# Side-chain swaps in a minibinder for a putative nickel-responsive regulator

The target, a putative nickel-responsive regulator from a Spirochaetota bacterium, or possibly one domain of it: MSNLVRFGVSIEKNLLDQFDRFIEKHGFFNRSEAIRDLIREKLSLEKGYKSESVLGTITLIYNHHVRNLSENLTDIQHGYQEYILFSNHVHISHEYCLEVIVVKGKEKELRELAVKMGGNKGVLMCLPSFLSIDIG

The starting 69-residue minibinder: GRRRRRRLYEKPVEVRDPETGEVLSRHVIRYWSSSRDPAEVERRLAEAAEITLQADDPIEAVRLFLARQ

Here is the predicted structure of the unmutated complex.
């Protein structure tokens, strides 16, 4: 007996066409293989959120001329201060600031921090990059 | 509800061309601490600044930080 199970999926035609192009570009043999790979990848990310302490960065690029944005971002960071080791703030042009925030702690909390900051008007990029701490 | 009270400390840092001494960029290092010990805060700011000066990118900064622990 095979341990595979069949199920049906309704999907928009244009989205499926894009997925088929992605399948070909990335060397998958068929839709089933690609779908299983995506499911495994997503479940692995969810497991990481629940169980791992991480070390990494959150990179912000934002327009510092937007009223109160710097204050709002600082206020958000204050609420997560126990996870923030330090940050590096640089004016990269007349309009934009780069801030690299070095963080350590539970991945779930750190992704929430990134979401909260990235949701502010004037933030062009808010990119988390995390590594598991249990590397010896 | 509030967590343990911390203050934001800042330290300006210049990156200079090692051959000419020209200032290439100016950074502000930001550090949150509940410490009341000025020497501890300065040491931590200096550590963060040193890591910033050595790192080529954000991942390298993480690697340098891990190496010092």
């Amino acid at each position: 007996m095979s341990n595979l199970v069949r199920f049906g999926v309704s999907i928009e035609k244009n989205l499926l066409d894009q997925f088929d192009r992605f399948i070909e570009k990335h060397g998958f043999f068929n839709r089933s293989e690609a779908i299983r790979d995506l499911i495994r990848e997503k479940l692995s990310l969810e497991k990481g959120y629940k169980s791992e302490s991480v070390l990494g960065t959150i990179t912000l690029i934002y327009n510092h001329h937007v009223r109160n944005l710097s204050e709002n971002l600082t206020d958000i960071q204050h609420g997560y201060q126990e996870y923030i080791l330090f940050s590096n703030h640089v004016h990269i042009s007349h309009e934009y600031c780069l801030e690299v925030i070095v963080v350590k702690g539970k991945e779930k909390e750190l992704r929430e921090l990134a979401v909260k900051m990235g949701g502010n008007k004037g933030v062009l990029m808010c990119l988390p990059s995390f590594l598991s701490i249990d590397i010896g | 509800g509030r967590r343990r009270r911390r203050r934001l400390y800042e330290k300006p840092v210049e990156v200079r061309d090692p051959e000419t001494g020209e200032v290439l960029s100016r950074h502000v290092i930001r550090y949150w601490s509940s410490s009341r010990d000025p020497a501890e805060v300065e040491r931590r700011l200096a550590e963060a600044a040193e890591i910033t000066l050595q790192a080529d990118d954000p991942i390298e900064a993480v690697r340098l930080f891990l190496a010092r622990q």

The site was mostly β-strand, centred on target L85 to H91 and flanked by a helical stretch from T74 to E82. The binder's strand 2 paired with the target backbone at S87 and H89, while its two helices lay against target residues including F86, N88 and L55.

All structures and binding effects here were inferred by computation, and none was measured. Each mutant was built on, and compared with, the best design so far, called the baseline.

## Strand 2 and the helices beside it

With H27Q and I51E in place, the binder was predicted to underperform the baseline. Binder H27, on strand 2, had hydrogen-bonded to target N88 and rested against N88 and V90, while I51, on helix 1, grazed target F86. The mutant could not be placed reliably. Glutamine's reach or a charge beside an aromatic ring might have been responsible.

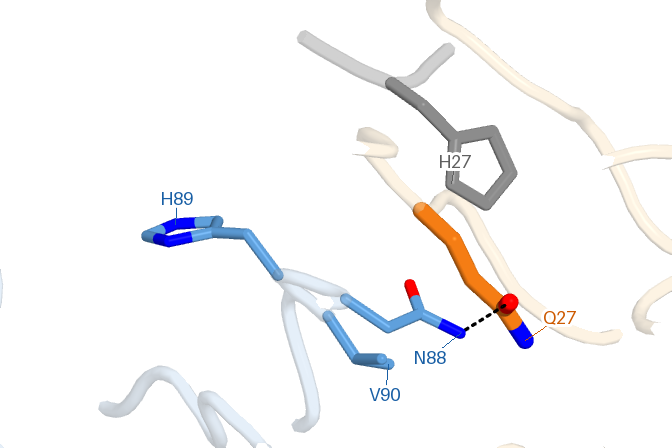
H27Q near target N88, H89 and V90, with the old side chain gray, the new one orange and target residues blue. Only one of the repeated predictions is pictured each time, with dashes for its possible hydrogen bonds; some don't hold up in repeat predictions, and the text doesn't count them.

Swapping in I59T gave a design expected to bind much like the baseline. This helix 2 position went from brushing target S129 to having no lasting contact, while binder I51 settled against target F86. Isoleucine had apparently contributed little here.

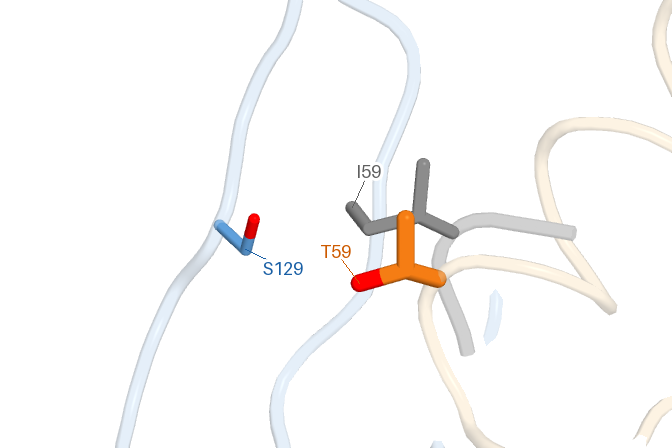
I59T beside target S129.

For H27T, predicted binding suffered. Histidine's contacts with target N88 and V90 gave way to an uncertain placement of the whole binder. Threonine can hydrogen-bond, but its hydroxyl may have sat too close to the backbone to reach N88.

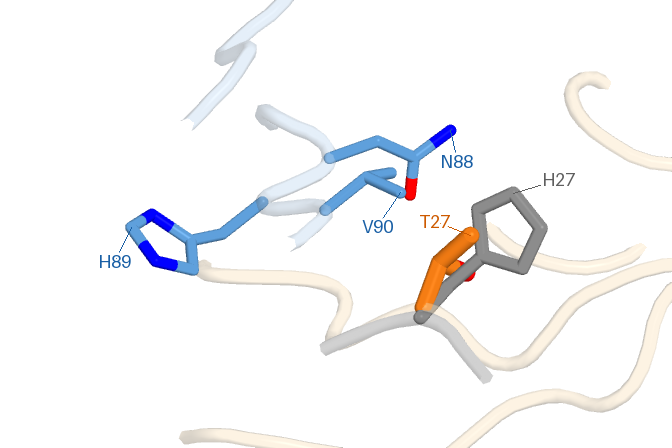
H27T with target N88, H89 and V90.

H27N left the binder about as potent as the baseline in the model. Asparagine kept the hydrogen bond to target N88 and the packing against N88 and V90, although binder R6 slipped off target E82. Its amide lies about as far from the backbone as histidine's nearer ring nitrogen, which probably let it stand in. The baseline kept H27.

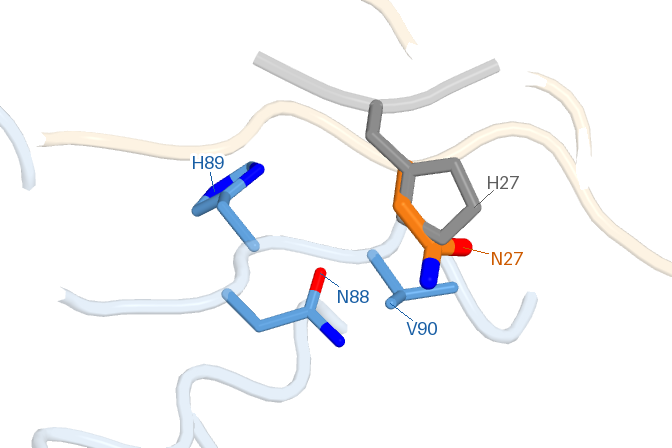
H27N with target N88, H89 and V90.

## Helix packing and the neighbouring strands

Introducing V28T and A48D decreased the predicted affinity. Binder V28 had paired with target H89 through its backbone, and A48, on helix 1, had lain against target F86. No dependable complex emerged. Threonine can make the same backbone bond, so burying aspartate against a phenyl ring was the likelier problem, though this pair could not establish that.

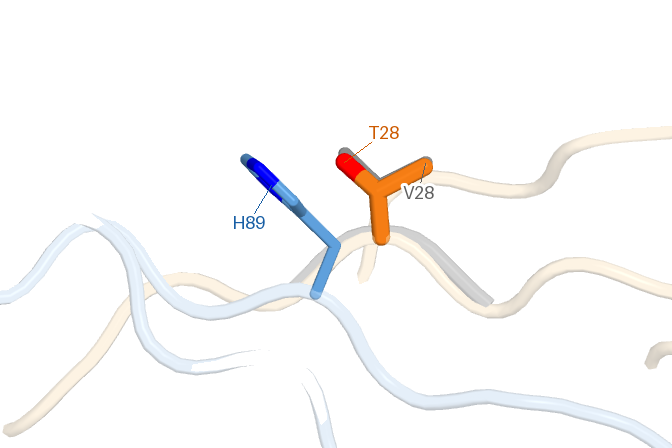
V28T beside target H89.

Engineered into the baseline, A48N and I51V loosened the modelled binding. Both helix 1 positions had faced target F86, A48 closely and I51 only lightly, and the mutant's position on the target was unresolved. A larger, polar residue at 48 again accompanied a loss, but shortening I51 could also have mattered.

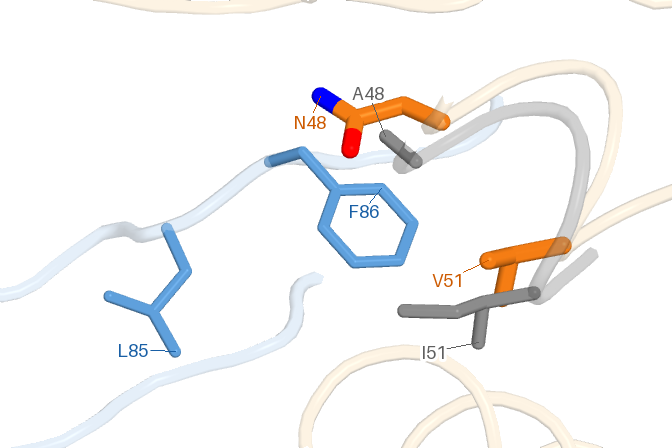
A48N and I51V near target L85 and F86.

With F65E, the binder appeared to match the baseline in predicted binding. Binder F65, on helix 2, had covered target L85 and F86, whereas glutamate kept only L85. Binder I51 moved onto F86, perhaps compensating, and R6 lost target E82. An aromatic ring thus seemed dispensable at 65, but the swap brought no gain and was not kept.

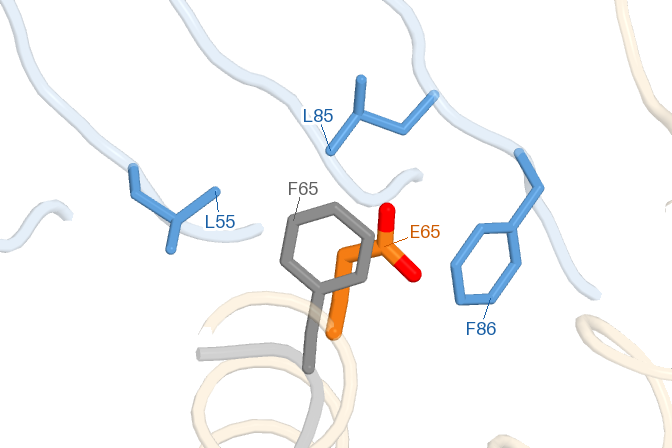
F65E among target L55, L85 and F86.

Swapping in H27A produced a far weaker binder by prediction. Alanine has no polar side-chain group for target N88 and little bulk to lay against V90, and the model found no convincing arrangement. Together with the threonine and asparagine results, this suggested that position 27 needed a polar group at the right distance.

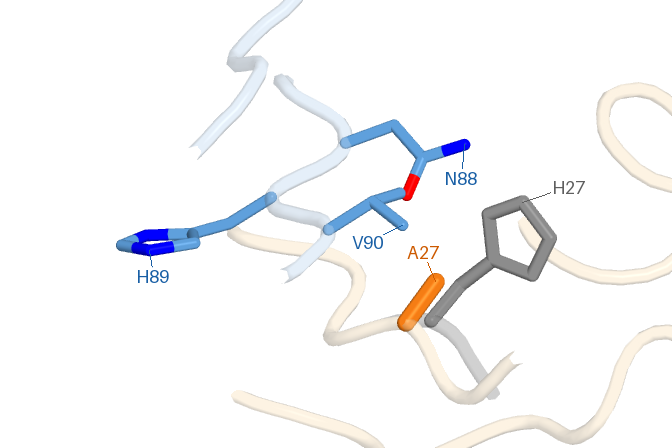
H27A with target N88, H89 and V90.

With L8D and I59F, computed binding declined. Binder L8, on strand 1, had only skimmed target T74, as I59 had S129, yet the mutant's placement became unreliable. Such light contacts did not explain the loss. Aspartate may have unsettled the binder's strand, or the rigid phenyl ring may have crowded the interface.

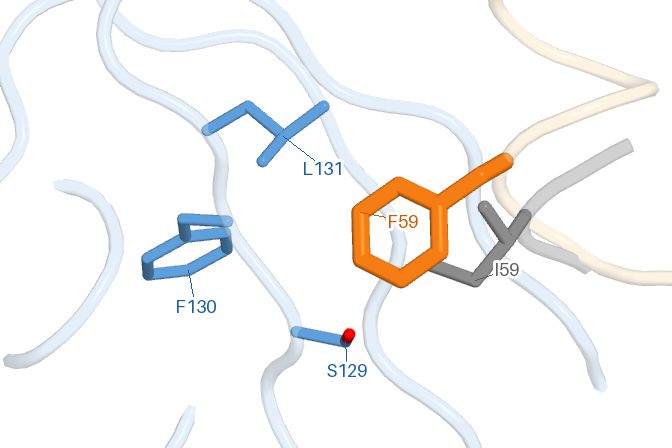
I59F near target S129, F130 and L131.

I59M and F65W together made the binder more potent in the prediction. On helix 2, M59 packed against target S129, which isoleucine had just grazed, and W65 retained phenylalanine's contacts with target L85 and F86. A flexible methionine and a broader ring plausibly filled the space better, though neither could be credited alone. Both swaps entered the baseline.

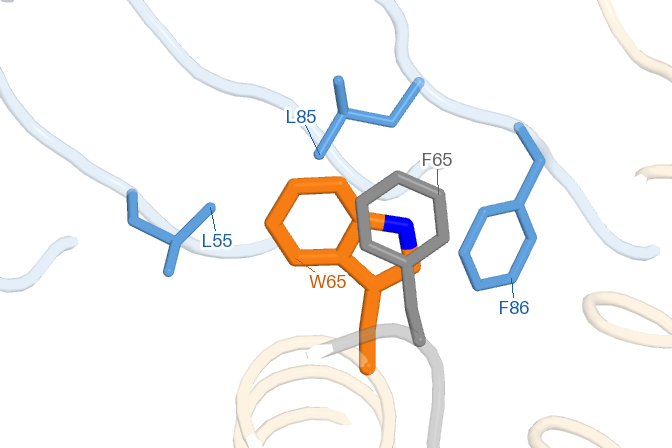
F65W among target L55, L85 and F86.

## The paired strand and its surroundings

Introducing W32S and T52P sharply decreased the predicted affinity. Binder W32, on strand 2, had spread across target T74, Q77, H78, Q81 and I84, and T52, on helix 1, had leaned on target N88. The mutant had no well-defined binding position. Serine offers little of tryptophan's surface, and proline disrupts helical hydrogen bonding, so either swap could have done the damage.

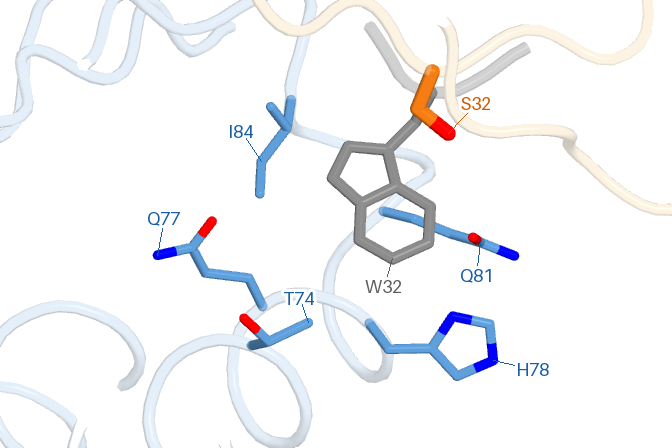
W32S with target T74, Q77, H78, Q81 and I84.

Built into the baseline, Y31M tightened the modelled binding. At this strand 2 position, both tyrosine and methionine made only glancing contact with target L85 and F86, so the contacts did not account for the gain. Methionine may have fitted the binder's own structure better. M31 was carried forward.

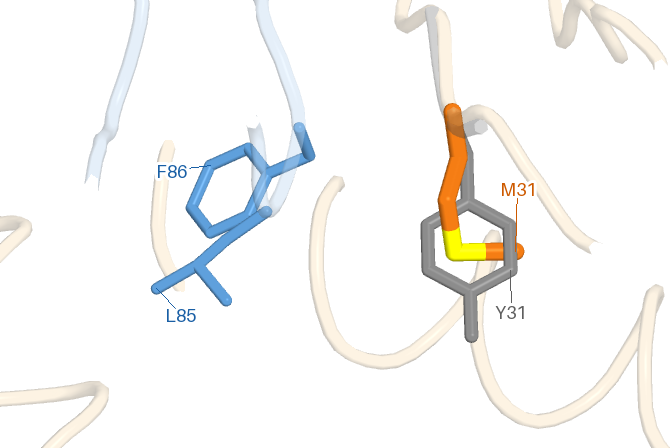
Y31M near target L85 and F86.

With V28T and D57S, the binder was predicted to keep level with the baseline, which stayed unchanged. Binder T28 preserved the backbone bond to target H89, and loop position 57 had no persistent target contact before or after. Threonine, β-branched like valine, suits a strand. Its tolerance here pointed further toward A48D as the cause of the earlier loss.

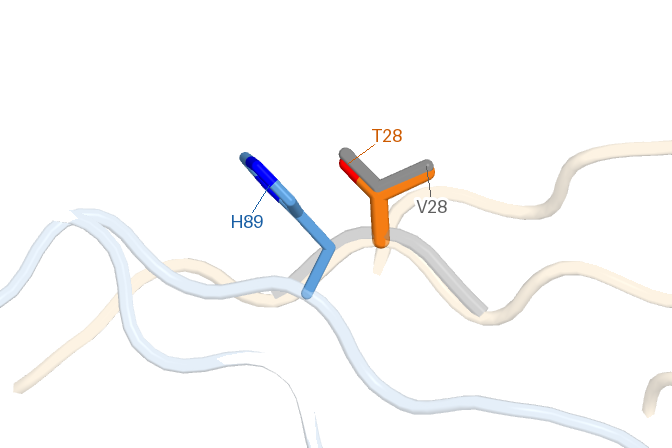
V28T beside target H89.

Swapping in R2P left the design binding about like the baseline, as computed, and it was not adopted. Neither arginine nor proline held a target contact from this N-terminal loop, which probably explained why so different a side chain was tolerated.

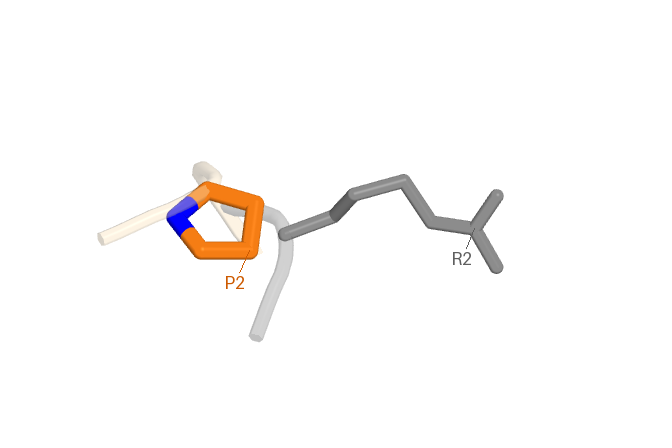
R2P, with no target residue close enough to be drawn.

For V28I and R30K, predicted binding was essentially unaffected. Both strand 2 positions kept their backbone bonds, 28 to target H89 and 30 to target S87, and both new side chains packed against H89. Lysine lost arginine's hydrogen bond to target T74 but formed a salt bridge with target E99. The exchanges seemed to balance, and the baseline kept V28 and R30.

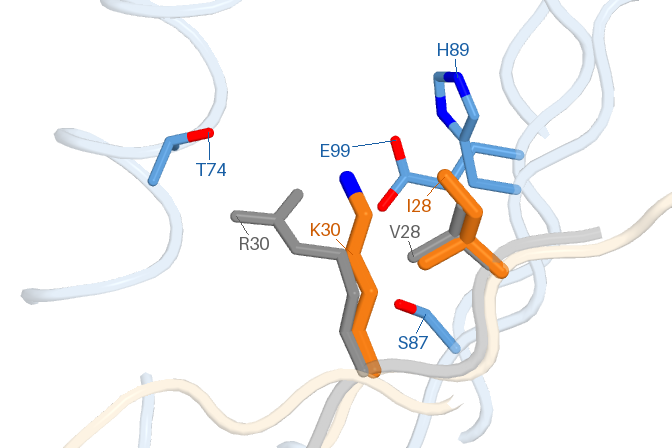
R30K and V28I with target T74, S87, H89 and E99.

R6Q and R30M rendered the binder far less potent in the model. In the N-terminal loop, Q6 still touched target Q81 but lost arginine's hydrogen bond to its backbone. Binder M30 kept the pairing with target S87 and leaned on H89, but lost the bond to T74 and, unlike lysine, could offer E99 no charge. Giving up these polar interactions and positive charges probably hurt, although each swap's share was unknown.

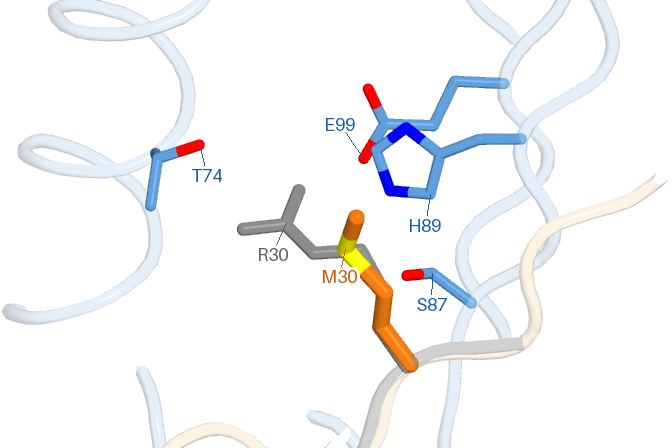
R30M with target T74, S87, H89 and E99.

Introducing R5D and T52A increased the predicted affinity, and both joined the baseline. Binder A52 packed against target N88 as threonine had. Loop position 5 stayed free of stable target contact, while neighbouring R6 picked up target E82. Alanine favors helices more than threonine does, and aspartate may have eased repulsion in the arginine-rich loop, but the two effects were not separated.

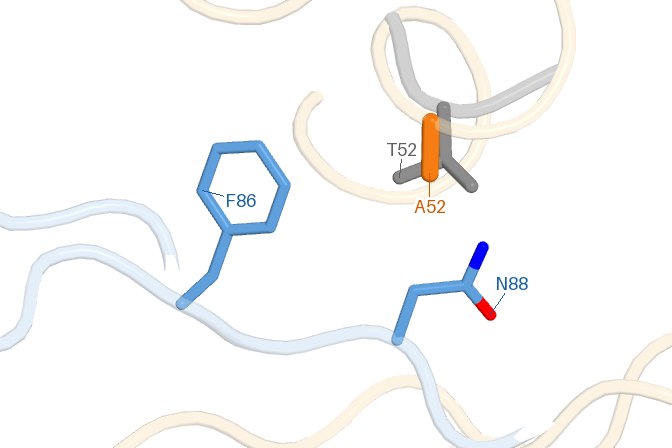
T52A near target F86 and N88.

Engineered into this baseline, W32N and P58M greatly loosened the predicted binding. Binder W32 had covered target T74, H78, Q81 and I84, and P58, on helix 2, had nestled against target T57 and V100. The mutant could not be docked with any certainty. Losing tryptophan had now twice accompanied a large drop, each time with a second swap, so the case for W32 remained circumstantial.

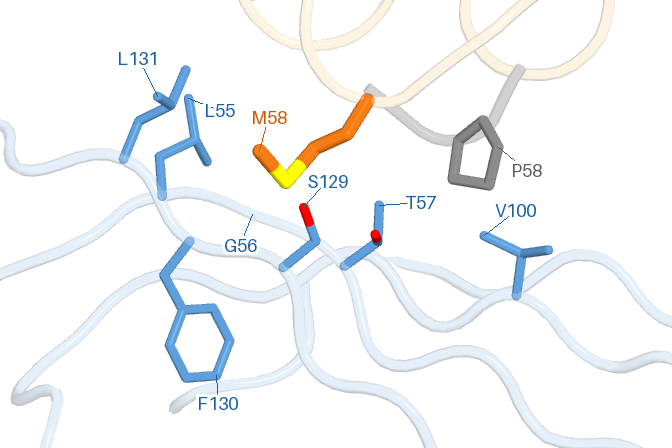
P58M among target L55, G56, T57, V100, S129, F130 and L131.

## The whole interface

The best design carried R5D, Y31M, T52A, I59M and F65W: GRRRDRRLYEKPVEVRDPETGEVLSRHVIRMWSSSRDPAEVERRLAEAAEIALQADDPMEAVRLWLARQ

It was predicted to bind far better than the starting design, with a confidently modelled interface.

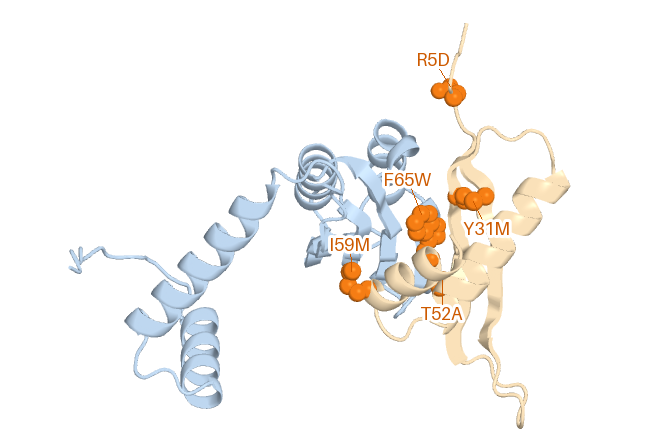
The final complex, with the target pale blue, the binder pale orange and side chains that differ from the start shown as orange spheres.

The predictions favored a binder strand paired with target S87 and H89. Along it, position 27 did best with histidine or asparagine reaching target N88, and 28 accepted valine, threonine or isoleucine. Position 30 appeared to want a long, positive side chain near target T74, H89 and E99, and 32 a large aromatic against T74, H78, Q81 and I84. Methionine was preferred to tyrosine at 31, and loop R6 seemed worth keeping beside target Q81 and E82.

On the helices, the predictions favored small or nonpolar residues: A48 and I51 against target F86, A52 against N88, and P58 against T57 and V100. Binder M59 ended up on target S129 and L131, and W65 on L55, L85 and K104, with V62 and L66 also covering L55.

The clearest things to avoid were alanine and threonine at 27. On the evidence of paired swaps only, the predictions also disfavored small polar residues at 32, polar or charged residues facing target F86 from helix 1, proline at 52, and neutralizing R6 and R30 together.